Client: A glutamate on a helix marks this site, with a strand and its adjoining loop nearby. The target is a DUF192 domain-containing protein from Micrococcales, possibly just one domain of it.

Target sequence: MAELSGFPGGMPVIRIRVGAGTDRTVDVPFAGTALRRLRGLLLGGDQLLLHPCTSVHGLGMRRALEVAYIGRDGTVLDVAPLRPWTMHLPRKGAAAVWETLPGELTALGVRPGTVLGFETP

Starting nanobody: QVQLQESGGGLVQAGGSLRLSCAASGTSFRIERMGWYRQAPGKEREFVATIFRNGDEVYADSVKGRFTISRDNAKNTVYLQMNSLKPEDTAVYYCAVRLSTPNYRSYWGQGTQVTVSS

Predicted structure:
Amino acid sequence: MAELSGFPGGMPVIRIRVGAGTDRTVDVPFAGTALRRLRGLLLGGDQLLLHPCTSVHGLGMRRALEVAYIGRDGTVLDVAPLRPWTMHLPRKGAAAVWETLPGELTALGVRPGTVLGFETP
Amino acid sequence: QVQLQESGGGLVQAGGSLRLSCAASGTSFRIERMGWYRQAPGKEREFVATIFRNGDEVYADSVKGRFTISRDNAKNTVYLQMNSLKPEDTAVYYCAVRLSTPNYRSYWGQGTQVTVSS
């Protein structure tokens, strides 16, 4: 299993691989520092991978997002909408959160139980 | 600069069919995936279908069995065949593509209106 803890916190972009034996990858901006995680997507952008992270909020958001909660082993634990001006409760076992546009996770075939890999681009 | 040209929208009666097309130009990079999203008035944009370069297809549950996505890699064009249309399918349909490089940005068309009358 690729582990996000092995990546430098300042790394700007991480490649996410969806499932084994597929060419389904996406490069996602990485919020591996406290400052980047605090800022999130508040000033723009469509996708963000936050690590370490167990919950997210929609304060100041202009549009809804879709989020995947990712366990330490790369398994997707939950997928949920994140609406503007709402907050999620922390997800037990989550080590990272992938925020993206609504429908992107479906387009990639990501659902609870999906195993993700992490690579340098 | 990637440019997307959508066509094929229009007005159709329920039960009818439409075929949407979207041609991508302005890039020398391979197109990793091409797809369609839609947005009805007052609603959030939602996923419809996508097709990967290797031919893998993914559909939203609401359109499975009625919509078929296909692509012509030589023309960098994606198609959406929409059959058995329902009034609930009324929306602006947006083409979206993602290049192999950079693989973190989606490019969007301006949209084409599909209206299904009952």

Consultant: Every structure here is computed, as is every verdict on whether binding rises, falls or holds; nothing is measured. Numbering runs sequentially along each chain, without an antibody scheme. Initially, binder Arg33 and Arg98 form salt bridges with that glutamate, target Glu104. Binder Phe47 and Phe52 rest on and around the helix, while Asn103 hydrogen-bonds to the strand backbone at target Thr25 and Asp27.

Client: Each mutant builds on the best design so far. Take F29G with V58N. Phe29 in CDR1 has no lasting contact, and Val58 in CDR2 lies against target Ala107. Would this mutant bind more weakly or more strongly?

Consultant: Much more strongly, the prediction says, so both mutations stay. Asn58 hydrogen-bonds to the backbone of target Thr106 and Ala107, which valine's side chain cannot do. That plausibly outweighs losses such as the Arg98 salt bridge, though Gly29, still making no contact, might help by reshaping its loop.

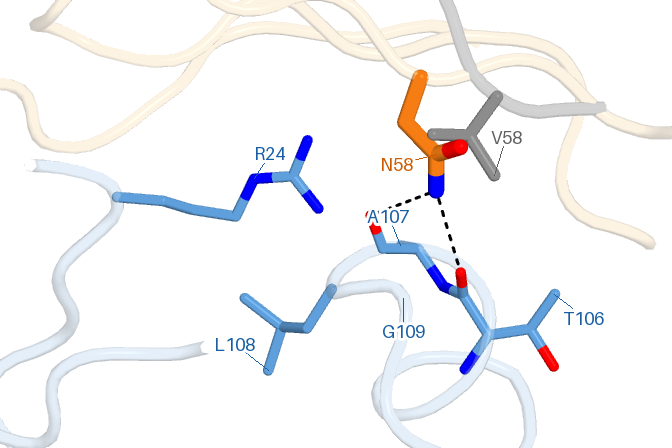
V58N near target Thr106 and Ala107, with the old side chain gray, the new one orange and target residues blue. Each close-up shows one of several predicted models, with close polar atoms joined by dashes; only those that persist from model to model count as bonds in the text.

Client: Phe52 in CDR2 contacts target Arg24 and Leu108, while Arg105 in CDR3 grazes target Asp46. With F52Y and R105K, is binding going to be worse?

Consultant: Yes, far worse in the model, with no reliable pose. Tyrosine's hydroxyl may fit poorly beside Leu108, but the lysine could also be responsible.

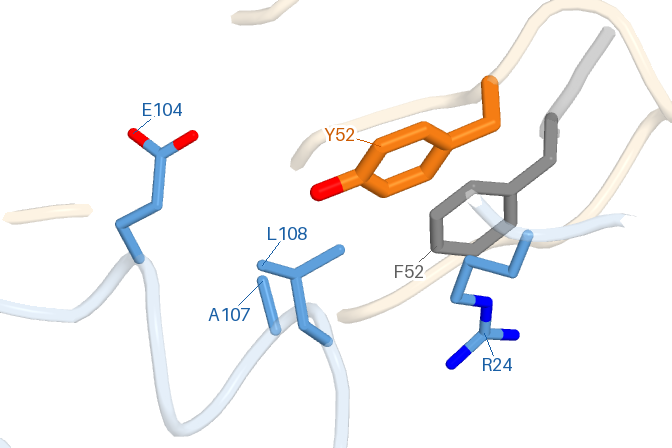
F52Y beside target Arg24 and Leu108.

Client: Consider F52V with Y104Q. Binder Tyr104 in CDR3 covers target Val13, Asp27 and Pro29. Is this mutant a weaker or stronger partner?

Consultant: A much weaker one, by prediction. Its placement is uncertain, so I can only infer that removing two aromatic rings sacrifices too much packing.

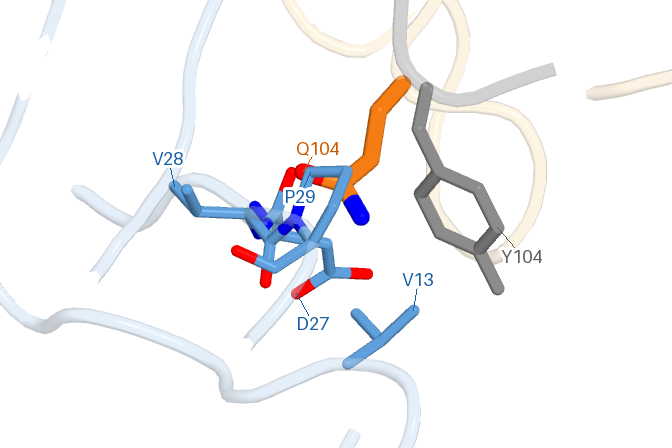
Y104Q, laid onto the earlier design's pose, near target Val13, Asp27 and Pro29.

Client: In CDR1, Glu32 touches target Val26 and bonds to Asp27's backbone, close to its like charge. Arg33 pairs with target Glu104 and touches Leu108. How do E32Y and R33Y alter the interaction?

Consultant: It is predicted to be greatly diminished. Tyr32 hydrogen-bonds to Asp27, and Tyr33 to Glu104 while still touching Leu108. A neutral hydroxyl is probably a poor substitute for arginine's charge.

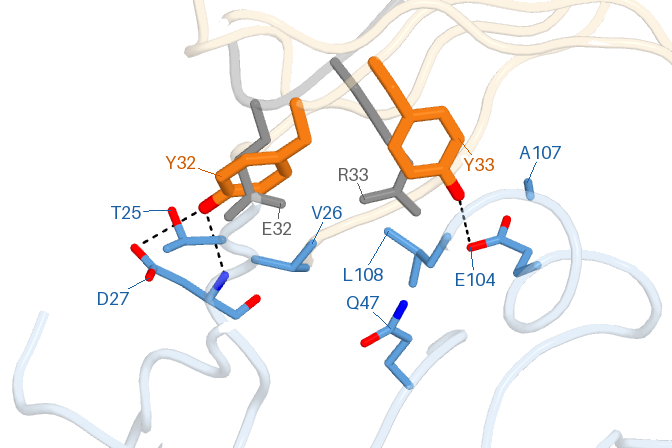
E32Y and R33Y among target Val26, Asp27, Glu104 and Leu108.

Client: With F52Y and Y104F, is binding tightened or loosened? One ring meets target Arg24 and Leu108, the other Val13, Asp27 and Pro29.

Consultant: Greatly loosened, by the look of the prediction, and no convincing pose emerges. Both mutants carrying Tyr52 fare badly, which casts suspicion on its hydroxyl without isolating it.

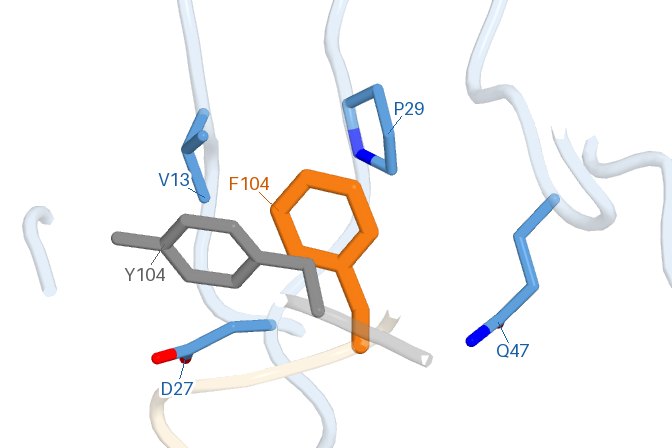
Y104F near target Val13, Asp27 and Pro29.

Client: Glu32 lies by target Val26 and Asp27, and Thr50 in CDR2 only brushes target Ala107. Would E32N with T50V bind more weakly or more strongly?

Consultant: More strongly, the model suggests, and both carry forward. The pose shifts: Asn32 bonds to the backbone of target Asp23, binder Phe52 and Asn54 also reach that residue, and Val50 settles against Ala107. Removing a negative charge near Asp27 and offering alanine a nonpolar neighbor could both help.

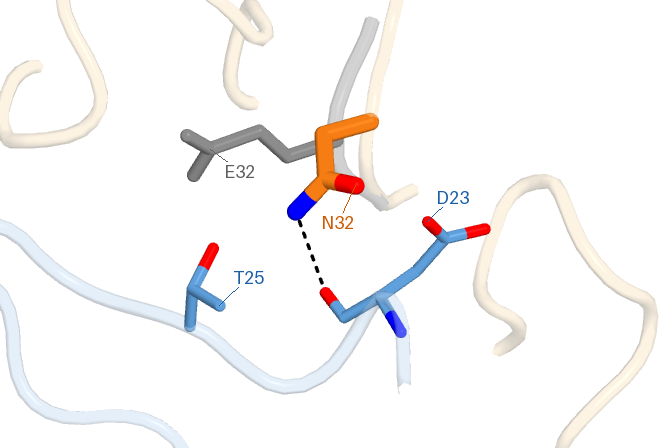
E32N near target Asp23 and Thr25, with the old binder laid onto the new pose.

Client: Asn32 now bonds to the backbone of target Asp23, and Asn58 to that of Ala107. Are N32K and N58V going to make binding worse?

Consultant: Yes, worse, as computed. Lys32 bonds to target Thr25 instead, and Val58 merely skims the helix. Losing both asparagines' backbone bonds is the likely cost.

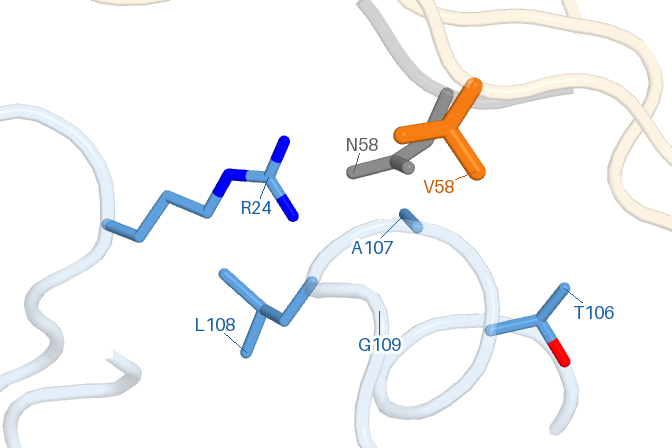
N58V near target Arg24, Thr106 and Ala107.

Client: What about N58M with Y59H? Asn58 holds target Ala107, and its CDR2 neighbor Tyr59 hardly reaches Thr106. Weaker partner or stronger?

Consultant: Far weaker, it appears from the model, which cannot place it with confidence. Methionine lacks the amide that bonds to the helix backbone, a plausible cause, although His59 may contribute.

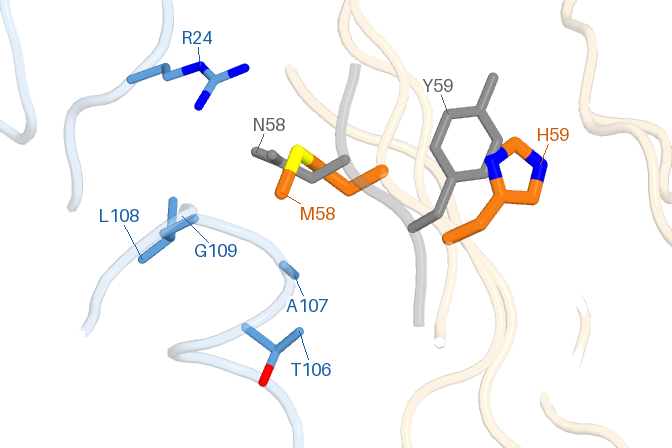
N58M and Y59H near target Thr106 and Ala107.

Client: Asn54 in CDR2 leans on target Asp23 and bonds to it through its own backbone; Tyr59 grazes target Thr106. How do N54K and Y59F alter the interaction?

Consultant: They leave predicted binding about the same, and neither is kept. Lys54 preserves both contacts and Phe59 remains peripheral. A bond made by the main chain can evidently survive this side-chain swap.

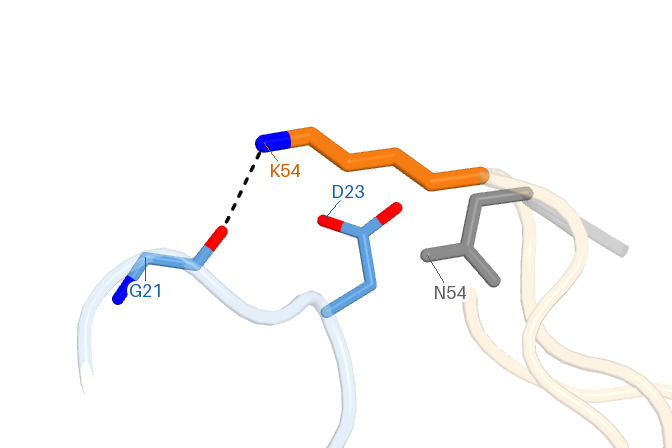
N54K beside target Gly21 and Asp23.

Client: Phe52 now spans target Asp23, Arg24, Ala107 and Leu108, while Leu99 in CDR3 has no persistent contact. With F52L and L99S, is binding tightened or loosened?

Consultant: Sharply loosened in the prediction, with no dependable pose. Leucine is hydrophobic but may not fill the space like a flat ring. Ser99 could also unsettle CDR3.

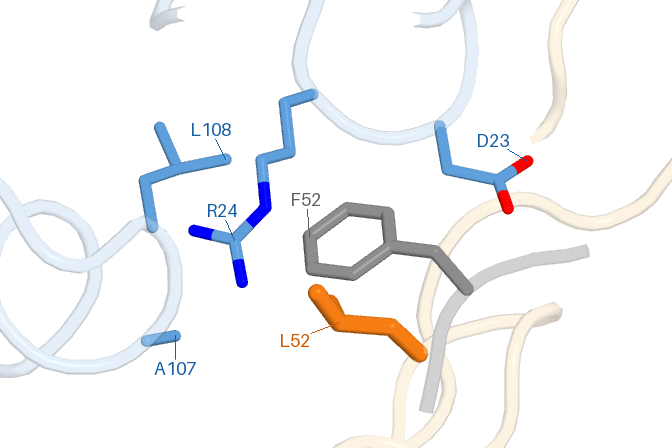
F52L among target Asp23, Arg24, Ala107 and Leu108.

Client: Arg33 bonds to target Thr25's backbone and pairs with Glu104; Asn58 bonds to Ala107. Would R33V with N58V bind more weakly or more strongly?

Consultant: Much more weakly, most likely; the model finds no trustworthy arrangement. Valine can replace neither the salt bridge nor the hydrogen bonds, so two polar anchors presumably go at once.

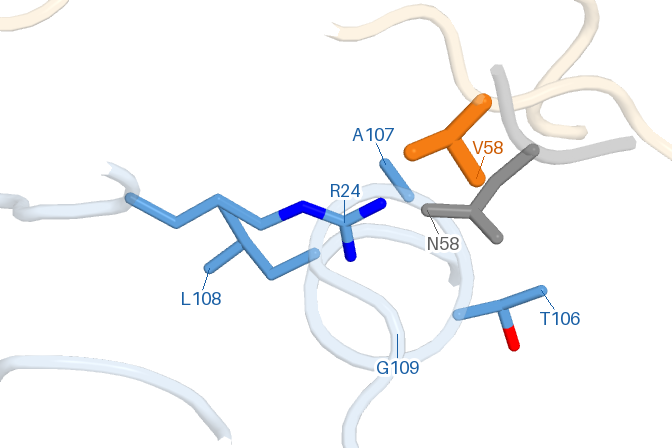
N58V near target Thr106, Ala107 and Leu108.

Client: Try R33S with S100E. Arg33 holds target Thr25 and Glu104, and Ser100 in CDR3 just reaches target Arg15. Is binding going to be worse?

Consultant: Yes, far worse by prediction. The pose moves, and neither new residue keeps a contact. Serine seems too short to reach Glu104, and Glu100 finds no salt bridge with Arg15.

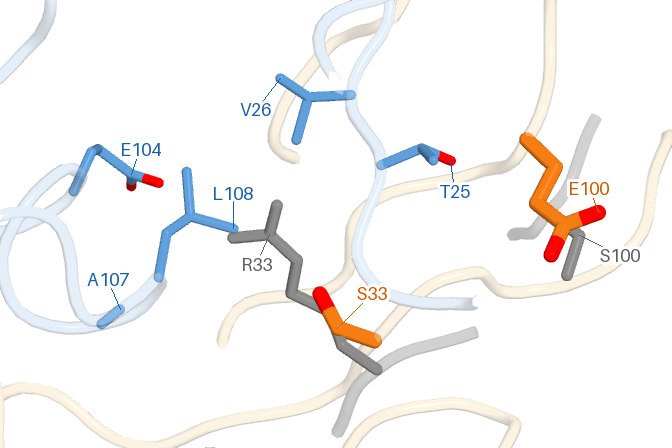
R33S and S100E, with target Thr25, Val26 and Glu104.

Client: And R33T with N54Q, replacing the partners of target Glu104 and Asp23? Is that a weaker or stronger binder?

Consultant: Weaker, it appears from the computation. In a shifted pose, Thr33 only grazes target Val26 and Leu108. Gln54 gains a bond to Thr25 but loses the backbone bond to Asp23. The missing salt bridge is again a likely factor.

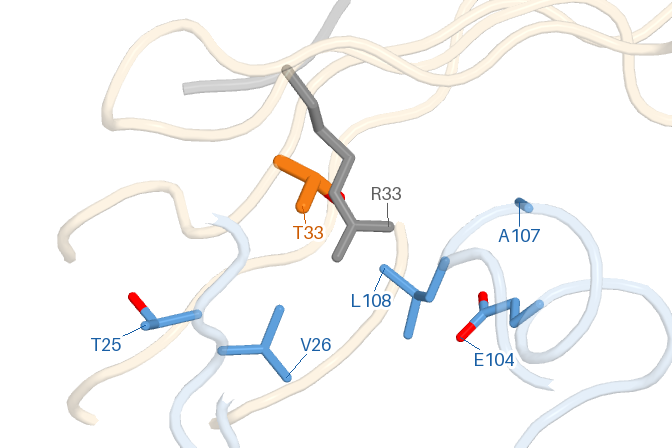
R33T near target Val26, Glu104 and Leu108.

Client: Arg53 in CDR2 scarcely touches target Asp23, and binder Tyr104 now rests on target Asp27. How do R53H and Y104R alter the interaction?

Consultant: The predicted interaction is enhanced, and both are kept. His53 stays marginal, while Arg104 lies against target Val13 and Asp27. Its long, positive side chain may suit that mixed nonpolar and acidic patch, though no salt bridge appears there. Elsewhere, binder Arg30 pairs with target Asp23, Glu57 bonds to Arg24 and Asn58 to Thr106, so the benefit may be partly indirect.

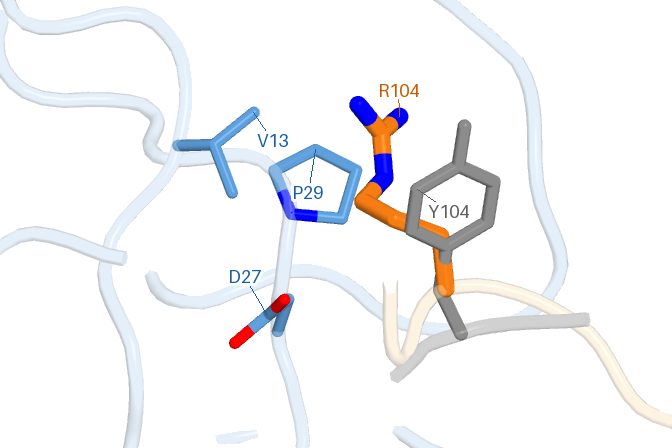
Y104R near target Val13 and Asp27.

Client: Arg33 engages target Glu104 and Leu108. Asn103 in CDR3 packs along target Val26 and Asp27, hydrogen-bonding to Thr25 and Asp27. With R33Y and N103G, is binding tightened or loosened?

Consultant: Greatly loosened, judging by the model. Tyr33 bonds to Glu104 without a charge, Gly103 makes no lasting contact, and the shifted binder loses several contacts with target Asp23. Helix and strand probably both lose an anchor.

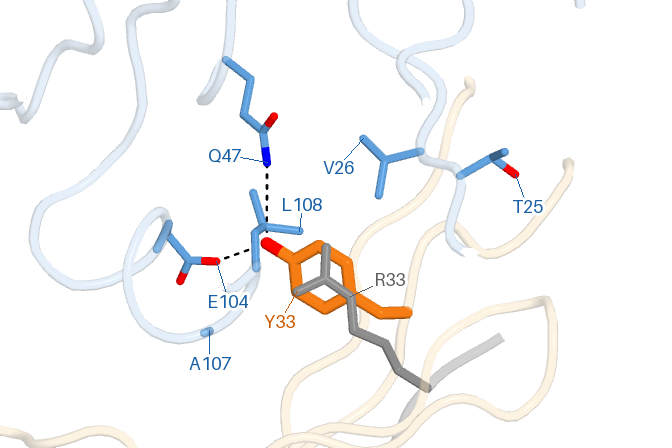
R33Y near target Val26, Glu104 and Leu108.

Client: His53 brushes target Asp23, and Asn54 bonds to it through the main chain. Would H53N with N54T bind more weakly or more strongly?

Consultant: Far more weakly, the model indicates. Asn53 makes no contact, and Thr54 touches Asp23 without the bond. Binder Arg30 and Asn32 lose their hold on it too. Branched threonine may distort a turn that accommodates lysine, though Asn53 could share the blame.

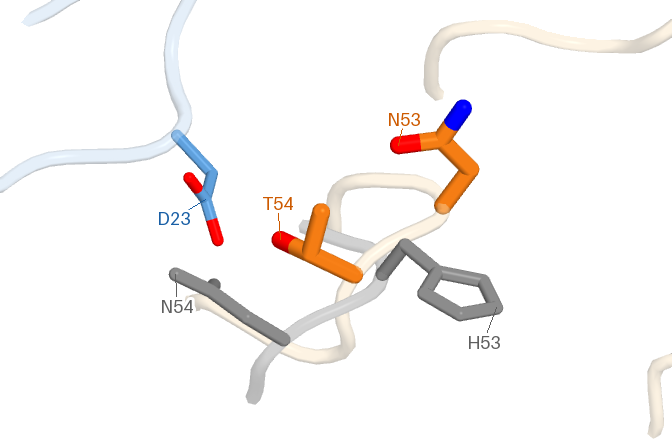
H53N and N54T beside target Asp23.

Client: Binder Asn103 follows the target strand from Thr25 to Asp27, and Arg104 covers Val13 and Asp27. Are N103Q and R104Y going to make binding worse?

Consultant: Yes, worse in the prediction. Gln103 leaves the strand and only grazes target Gln47, while Tyr104 moves to target Pro29 and Asp46. Earlier designs hold the strand with Tyr104 present, so I suspect glutamine's extra length.

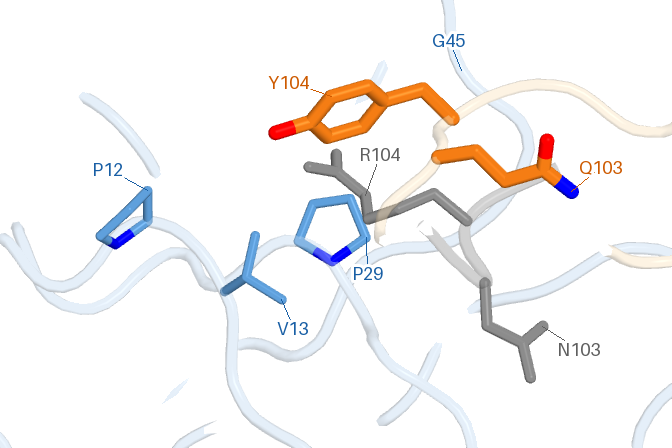
N103Q and R104Y near target Val13 and Pro29, with the old binder laid onto the new pose.

Client: In CDR3, Arg98 lightly touches target Val26, Asp27, Gln47 and Glu104, and Ser100's backbone bonds to target Arg15. Do R98S and S100T make a weaker or stronger partner?

Consultant: A much weaker one, as modelled. Ser98 loses contact and Thr100 barely reaches Arg15. Such modest contacts hardly explain the drop; loop shape or the lost positive charge might.

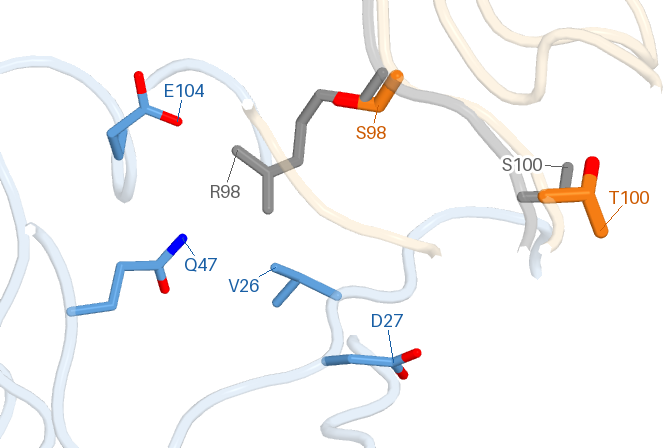
R98S and S100T, with target Val26, Asp27, Gln47 and Glu104.

Client: Which design comes out best overall?

Consultant: The one carrying F29G, E32N, T50V, R53H, V58N and Y104R. It is predicted to bind far better than the start, with a confidently modelled interface.

Its sequence: QVQLQESGGGLVQAGGSLRLSCAASGTSGRINRMGWYRQAPGKEREFVAVIFHNGDENYADSVKGRFTISRDNAKNTVYLQMNSLKPEDTAVYYCAVRLSTPNRRSYWGQGTQVTVSS

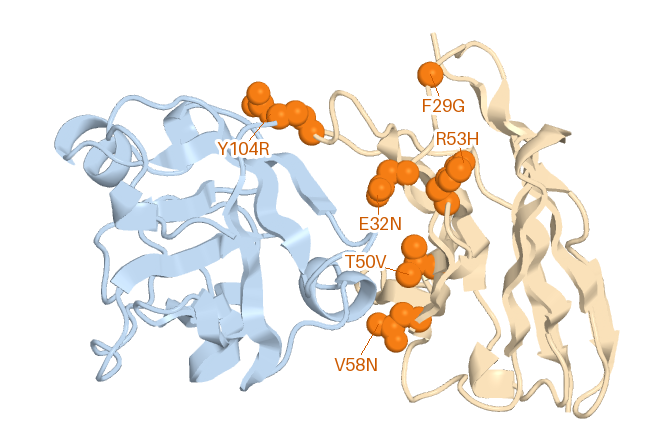
The final complex, with the target pale blue, the binder pale orange and side chains that differ from the start as orange spheres.

Client: So what does this target want from a binder?

Consultant: Mutations come in pairs here, so individual roles are inferred. At the helix, the predictions favor binder Arg33 opposite target Glu104, Asn58 bonding to the backbone of Thr106 and Ala107, and nonpolar cover from Phe47, Val50 and Phe52. Along the strand, they favor the short amide of binder Asn103, with Arg104 over target Val13 and Asp27 and Ser100's backbone at Arg15. Around target Asp23, they favor Arg30's charge, neutral Asn32 and a backbone bond from position 54.

They argue against removing the charge at binder position 33, replacing Phe52 even conservatively, putting a hydrophobic residue at 58, or shortening or lengthening Asn103. They also counsel care with Arg98 and Ser100, however light their contacts look.